The starting design was a 65-residue minibinder, with two helices and a short N-terminal loop, set against the NIF system FeS cluster assembly NifU C-terminal domain-containing protein. All structures and binding outcomes here were computed, and none was checked by experiment.

Target sequence: MNSMADIDPQMILDSVGPVQAILDAHDGVVNVMDTSGGVITISLEGGCTGCSSTPMTAMQIYYSLMKLDQVNDVIFVNGELPAYMRSFINQKLGIEQ

Starting binder: RNSLSREEFKKMARDDIEFLKEAKEFIKKEIEELAGKDQKEAEELKKMLKAIEEWIEMFKKLLES

The two are predicted to dock like this:
């Protein structure tokens, strides 16, 4: 077990680099609310006009971060990640939830 | 901001595209499964499929820059 110092904020930024570039072009906002214990808590803001883009954003971020050995879980404050997508990604990455 | 070199950034974008292609195939199968059972949910998945296709194209544009 280790403190928040084990999660380098730069590692998070690097892992979502291409995703962030797309979001910047569409005024999407990703807030990292907490990283304690390797559990990354994320708030997605900037509005969801059409709604289908928000689950897509959550899916991309979940995949990008769960690949990191230092990340134990990723939680979206507003539940934007559909359960079937979480299951698909966990299966792809070999993660037992 | 990220500290990725251009080459690292492009490699990540290519990995993202490959992941999305796999997700696309998964969603297509789910749509086929639901078409004869729950057409309303199948239509919601079609919206997700369209979004996946749009994101693939946006990632491809990042590779061109």
């Amino acid at each position: 077990m280790n403190s928040m110092a084990d999660i380098d904020p730069q590692m998070i930024l690097d892992s979502v680099g291409p995703v962030q570039a797309i979001l910047d072009a569409h005024d999407g906002v990703v807030n990292v609310m907490d990283t304690s214990g390797g559990v990354i808590t994320i708030s997605l803001e900037g509005g969801c006009t059409g709604c289908s883009s928000t689950p897509m954003t959550a899916m991309q971020i979940y995949y990008s971060l769960m690949k990191l050995d230092q990340v134990n879980d990723v939680i979206f404050v507003n539940g934007e990640l559909p359960a079937y997508m979480r299951s698909f990604i966990n299966q792809k990455l070999g993660i037992e939830q | 901001r990220n500290s990725l070199s251009r080459e690292e950034f492009k490699k990540m974008a290519r990995d993202d595209i490959e992941f999305l292609k796999e997700a696309k195939e998964f969603i297509k199968k789910e749509i086929e499964e639901l078409a004869g059972k729950d057409q309303k949910e199948a239509e919601e998945l079609k919206k997700m499929l369209k979004a996946i296709e749009e994101w693939i194209e946006m990632f491809k544009k990042l590779l061109e820059s």

The binder lay across a mostly helical, largely hydrophobic surface. In its loop, R1 and S3 hydrogen-bonded to target Q10 and D14, respectively. Along helix 1, binder F9, M12 and A13 gathered around target P18, binder F19 sat among target M59, Q60, Y63, I89 and K92, and binder E22 formed a salt bridge with that lysine. Binder A23, F26 and I27 covered the patch made by target Y84, M85 and F88.

On helix 2, binder M48, A51 and I52 surrounded target M56, while binder W55 reached target V19, I22, L23, M56, T57 and Q60. Binder M58, F59 and L62 lined the target helix carrying P18 and I22. Each mutant below was made from the best design at that point, called the parent, and compared with it.

## Mutant 1: A13Q/F26A/K47Q/M58H

A13Q/F26A/K47Q/M58H made the binder a much poorer predicted partner for the target. Binder Q13 still met target P18, A26 still met target F88, and position 47 had no lasting contact with either side chain. Binder H58 kept target I22 and added target H26. Elsewhere, binder D16 gained a hydrogen bond to target Q60, but the bond from binder R1 to target Q10 disappeared. Removing the large ring at position 26 may have been costly, though the four mutations could not be judged separately.

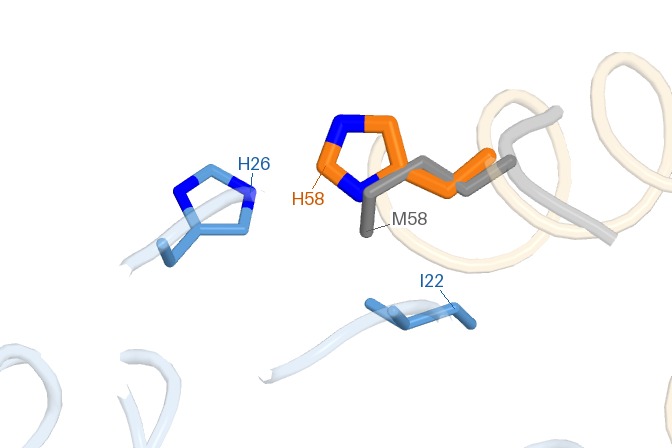
M58H beside target I22 and H26, with the old side chain in gray, the new one in orange and target residues in blue. The close-ups each come from a single predicted structure, whose polar contacts are dashed; the description keeps to bonds found in a majority of the models.

## Mutant 2: F9Y

Predicted engagement of the target waned with F9Y. Binder F9, early in helix 1, had rested against target G17, P18 and A21, whereas tyrosine kept only P18. The hydrogen bonds from binder R1 and S3 went too. Glycine, proline and alanine offer a hydroxyl little to pair with, so the ring probably shifted and disturbed the nearby loop.

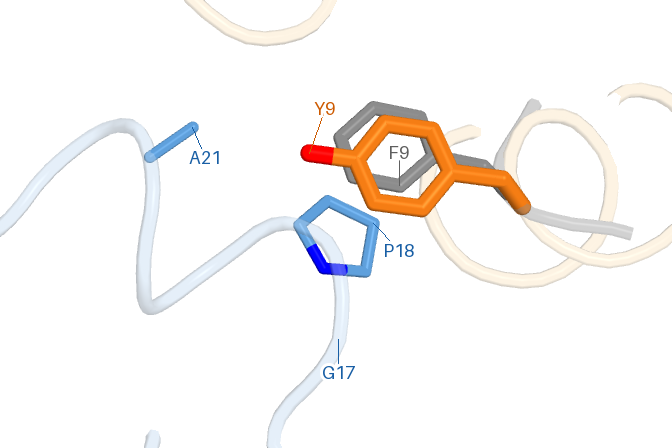
F9Y with target G17, P18 and A21.

## Mutant 3: S3A

The S3A substitution reduced predicted affinity. Binder S3 had held target D14 through backbone and side-chain hydrogen bonds, and alanine made no persistent contact. Its loop neighbours R1 and L4 also let go of target Q10 and D14. A serine hydroxyl is a good partner for a carboxylate, and here it appeared to tether the loop. A new bond from binder D16 to target Q60 did not make up the loss.

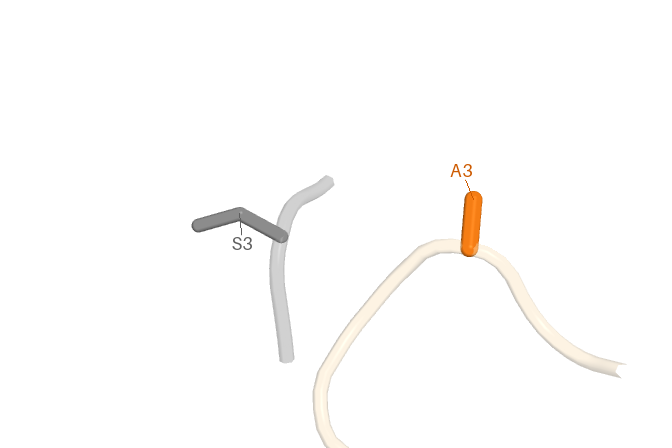
S3A, with the old binder overlaid on the new pose and no target residue near enough to draw.

## Mutant 4: D16P

With D16P in place, the target was engaged far less well in the model than by the parent. Binder D16 had only grazed target P18, V19, Q60, Y63 and S64. Proline kept a faint contact with Q60, and binder F19 lost its own contact with that residue. These changes seem small for such a drop. Proline lacks the backbone NH that a helix needs, so strain in helix 1 was a plausible cause.

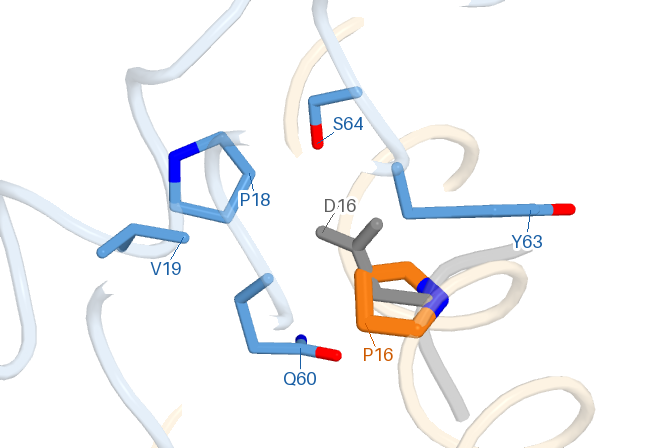
D16P with target P18, V19, Q60, Y63 and S64.

## Mutant 5: N2L

N2L was predicted to make the binder hold the target less well. In the loop, binder N2 had lain against target D14, while leucine turned to target L13 and G17. Binder A23 also picked up target M59. A polar side chain may suit the spot beside the aspartate better, but the contacts gave no clear explanation.

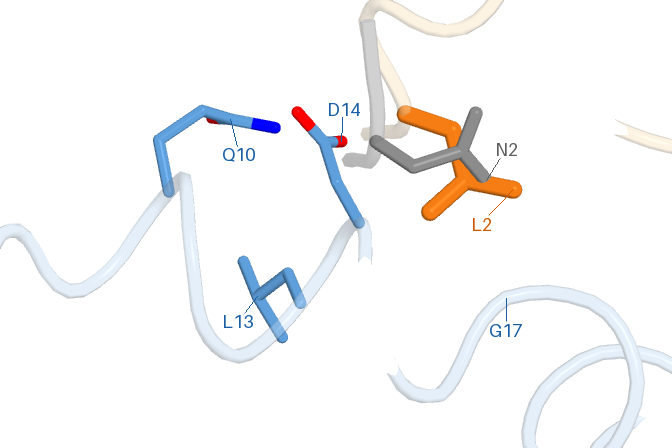
N2L with target Q10, L13, D14 and G17.

## Mutant 6: I27V

Computed engagement of the target strengthened with I27V. Binder I27, in helix 1, had pressed against target Y84 and M85, and valine, one carbon shorter, only brushed them. The contacts alone did not explain the gain, although a smaller hydrophobic residue may have eased crowding. This mutant became the parent, and every later mutant carried V27.

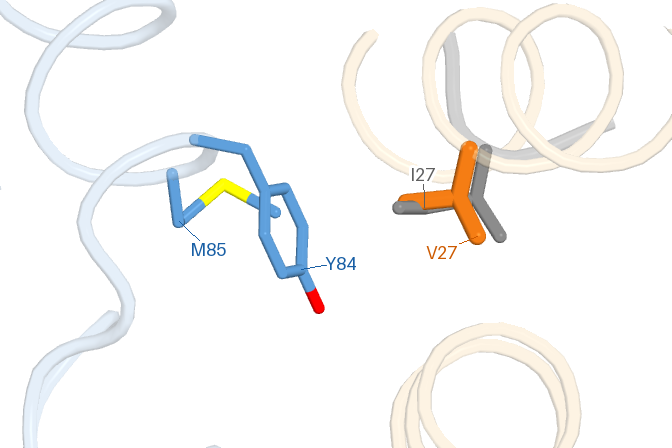
I27V next to target Y84 and M85.

## Mutant 7: R1S/L20Q/F26K/K47E

The R1S/L20Q/F26K/K47E combination lowered predicted affinity. Binder S1 lacked the backbone hydrogen bond that R1 had made to target Q10. At binder position 20, nonpolar contact with target M56 gave way to a hydrogen bond to target Q60. Binder K26 still lay against target F88, but without an aromatic face, and E47 lost a marginal contact with target S52. Binder W55 also slipped off target L23. The loop or the aromatic patch could each have contributed, and no single mutation could be blamed.

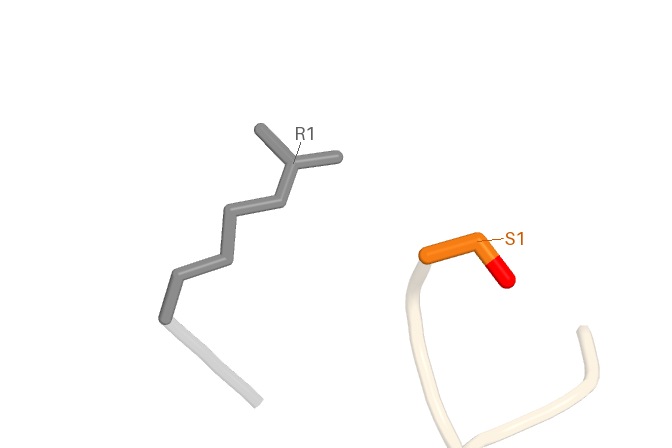
R1S, with the old binder superimposed on the new pose and no target residue within drawing range.

## Mutant 8: M12Q

With M12Q in place, the target was expected to be engaged about as well as by the parent. Binder M12 had spanned target D14, S15 and P18. Glutamine, of similar length, kept P18 and hydrogen-bonded to the backbone of D14. The polar bond seemed to offset the lost packing at this partly polar site. With no gain, the parent kept M12.

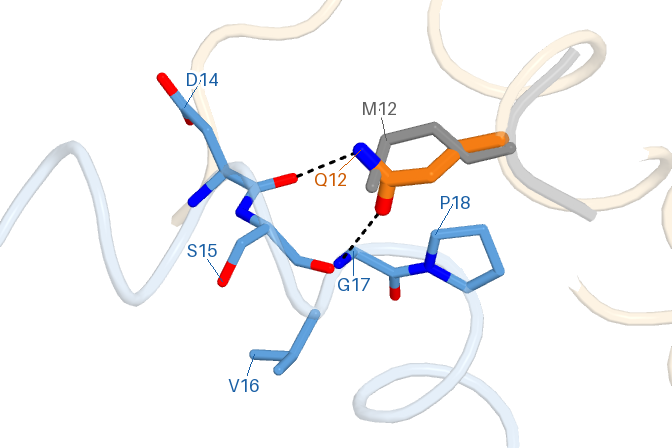
M12Q alongside target D14, S15, V16, G17 and P18.

## Mutant 9: D15E/E22P/F26V/E54L

D15E/E22P/F26V/E54L made predicted binding far worse. In the parent, binder D15 formed a hydrogen bond to target Y63 and a salt bridge with target K67, and the longer glutamate kept only the bridge. Binder P22 gave up the salt bridge to target K92 and leaned on target F88. Binder V26 met target Y84 and F88, while L54 just reached target H26. The binder's loop also lost hydrogen bonds. A proline within helix 1, a missing charge pair and a missing ring were all possible causes.

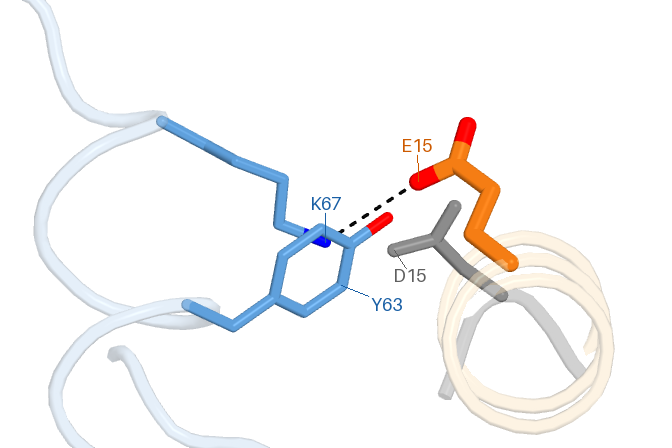
D15E with target Y63 and K67.

## Mutant 10: F19L/L45K/I52L/F59N

Modelled engagement by the F19L/L45K/I52L/F59N mutant declined. Binder L19 kept target M59, Y63 and K92 but no longer reached I89. Binder K45 stayed against target Y84, and L52 held target M56 while losing target M59. Binder N59 kept target I22 and hydrogen-bonded to Q60, but left P18 and V19. Thinner hydrophobic coverage after the loss of two rings would fit the result, though neither change was tested alone.

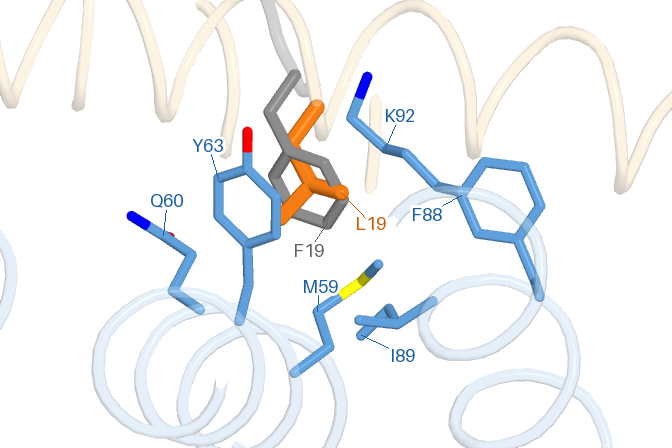
F19L among target M59, Q60, Y63, F88, I89 and K92.

## Mutant 11: F26V

The F26V substitution sharply reduced predicted affinity. Phenylalanine and valine at this helix 1 position both touched target F88, so the contact partners did not explain the drop. Valine offers less surface and favors helices less, so the ring may have supported both the interface and the binder's fold. This mutation alone was enough for a large loss, making it a likely contributor in mutant 9.

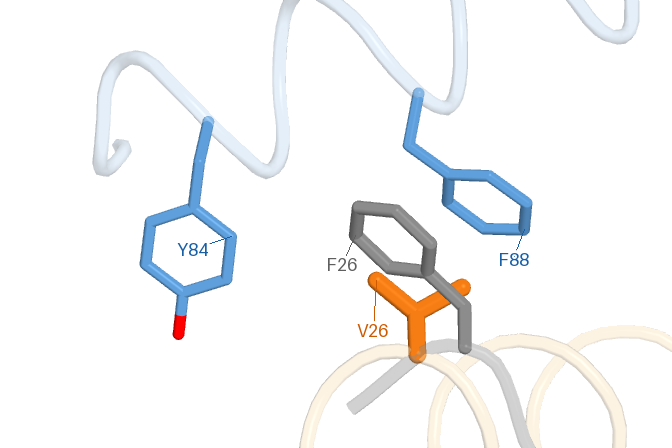
F26V facing target Y84 and F88.

## Mutant 12: D16S/F26W/F59Y/L62Q

With D16S/F26W/F59Y/L62Q in place, predicted engagement fell far below the parent's. Binder S16 retained only a glancing contact with target Q60, and the bulkier W26 touched target Y84 as well as F88. Binder Y59 lost target V19 but hydrogen-bonded to Q60. Binder Q62 left target A21 and bonded to the backbone of P18. Meanwhile, binder L20, M48 and W55 lost target M56, P55 and L23, respectively. The new polar bonds apparently did not offset the disturbed packing, but the responsible mutation remained unknown.

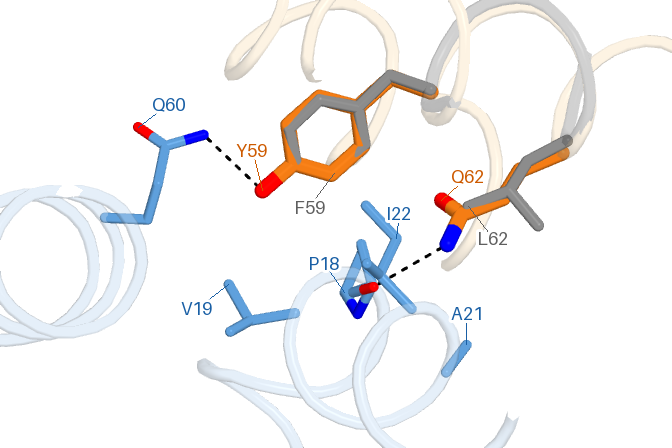
F59Y and L62Q with target P18, V19, A21, I22 and Q60.

## Mutant 13: A23R

A23R was computed to make the binder bind much more weakly. Both alanine and arginine at this helix 1 position touched target F88. Across on helix 2, however, binder L45 lost target Y84, and binder M48 lost target P55 and M56. A long, charged side chain in this tight hydrophobic spot probably pushed part of helix 2 off the target.

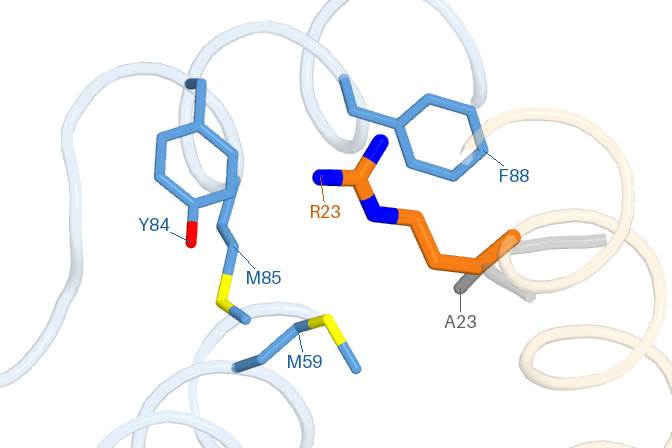
A23R amid target M59, Y84, M85 and F88.

## Mutant 14: M48Q

Engagement by the M48Q mutant weakened in the prediction. Binder M48, in helix 2, had covered target P55 and M56. Glutamine turned toward target Y84 and M85 instead and hydrogen-bonded to the tyrosine. That bond may have been too little return for leaving the P55 and M56 patch.

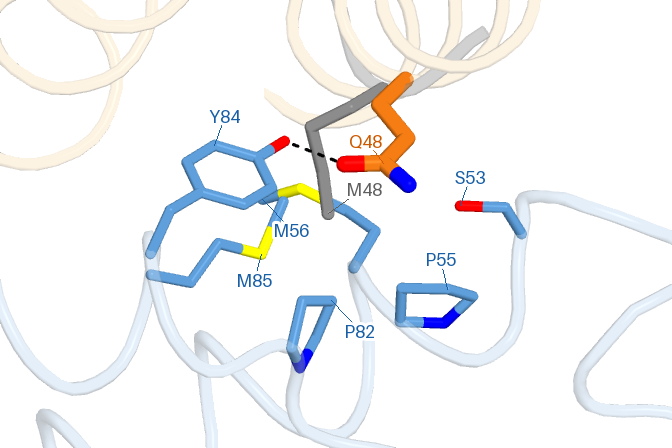
M48Q with target S53, P55, M56, P82, Y84 and M85.

## Mutant 15: S3L/D15F/E22S/M48E

The S3L/D15F/E22S/M48E combination greatly reduced predicted affinity. The mutant could not be placed reliably on the target, so its new contacts were unknown. The replaced binder residues had supplied the hydrogen bonds to target D14, the links to target Y63, K67 and K92, and the cover over target P55 and M56. Removing those polar anchors together, while adding a charge at a hydrophobic site, may have left too little to fix the pose.

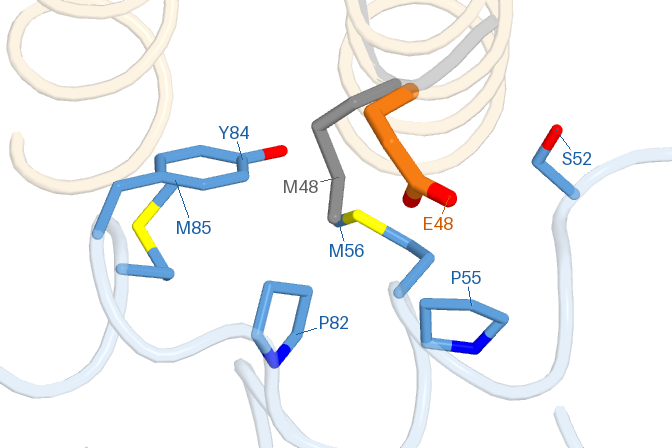
M48E overlaid on the parent's pose, with target S52, P55, M56, P82, Y84 and M85.

## Mutant 16: L20N/M48H/M58G/F59Y

With L20N/M48H/M58G/F59Y in place, the target was predicted to be engaged better than by the parent. Binder N20 traded target M56 for a hydrogen bond to target Q60, and binder Y59 bonded to the same glutamine while keeping target P18 and I22. Binder H48 hydrogen-bonded to target Y84 and, unlike Q48, stayed against M56. Binder G58 lost target H26 and scarcely met I22. Elsewhere, binder V27 settled against target Y84 and A23 against target M59, while W55 left target M56.

Adding hydrogen bonds while keeping much of the packing may explain the gain. Still, F59Y had also appeared in mutant 12, and the credit belonged only to the combination. All four mutations were kept.

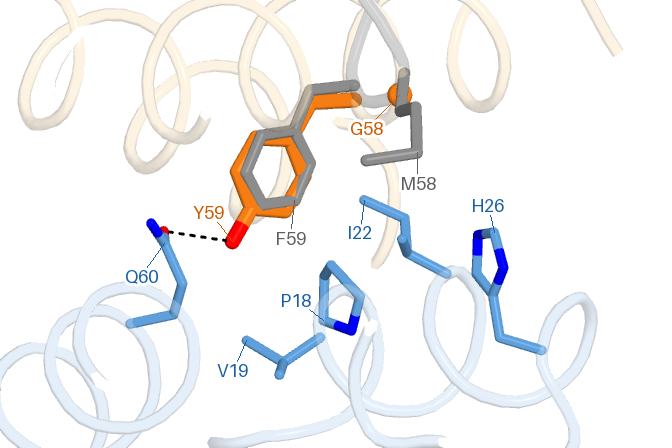
F59Y and M58G with target P18, V19, I22, H26 and Q60.

## The final design

The best design overall was mutant 16, carrying L20N/I27V/M48H/M58G/F59Y relative to the start. Its predicted binding was far better than the starting design's, and its interface was modelled with confidence.

Final binder: RNSLSREEFKKMARDDIEFNKEAKEFVKKEIEELAGKDQKEAEELKKHLKAIEEWIEGYKKLLES

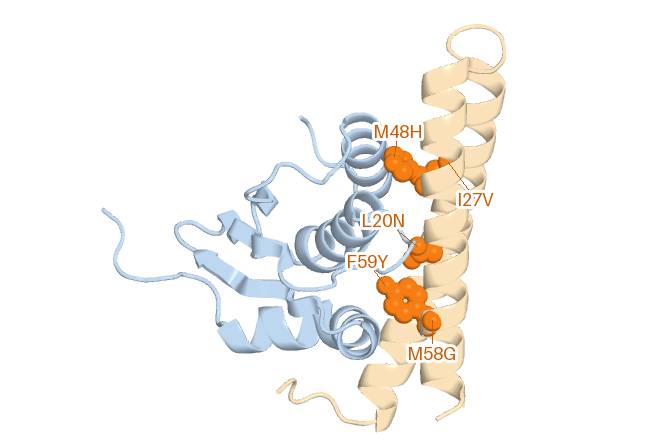
The final complex, with the target in pale blue, the binder in pale orange and side chains that differ from the start as orange spheres.

## What this target wants

The predictions favored broad aromatic coverage of the target's helices. Binder F9 over target G17, P18 and A21 and binder F26 against target F88 had the clearest support, since a single replacement at either lowered predicted binding. Binder F19 and W55 also made extensive contacts, though F19 was changed only in a group and W55 never. Near target Y84, M85 and F88, compact residues were preferred at binder positions 23 and 27, namely alanine and valine.

The favored polar residues had specific partners. Binder N2 and S3 faced target D14, and binder E22 paired with target K92, although that bridge was not tested alone. Binder N20 and Y59 at target Q60, with H48 bridging target M56 and Y84, were supported only as a set that included G58. Binder position 12 accepted methionine or glutamine.

The predictions argued against proline within helix 1, a long charged residue at binder position 23, tyrosine at 9, valine at 26, and loss of the serine hydroxyl at 3. They also cautioned against gaining a hydrogen bond by abandoning hydrophobic contact, as glutamine did at binder position 48.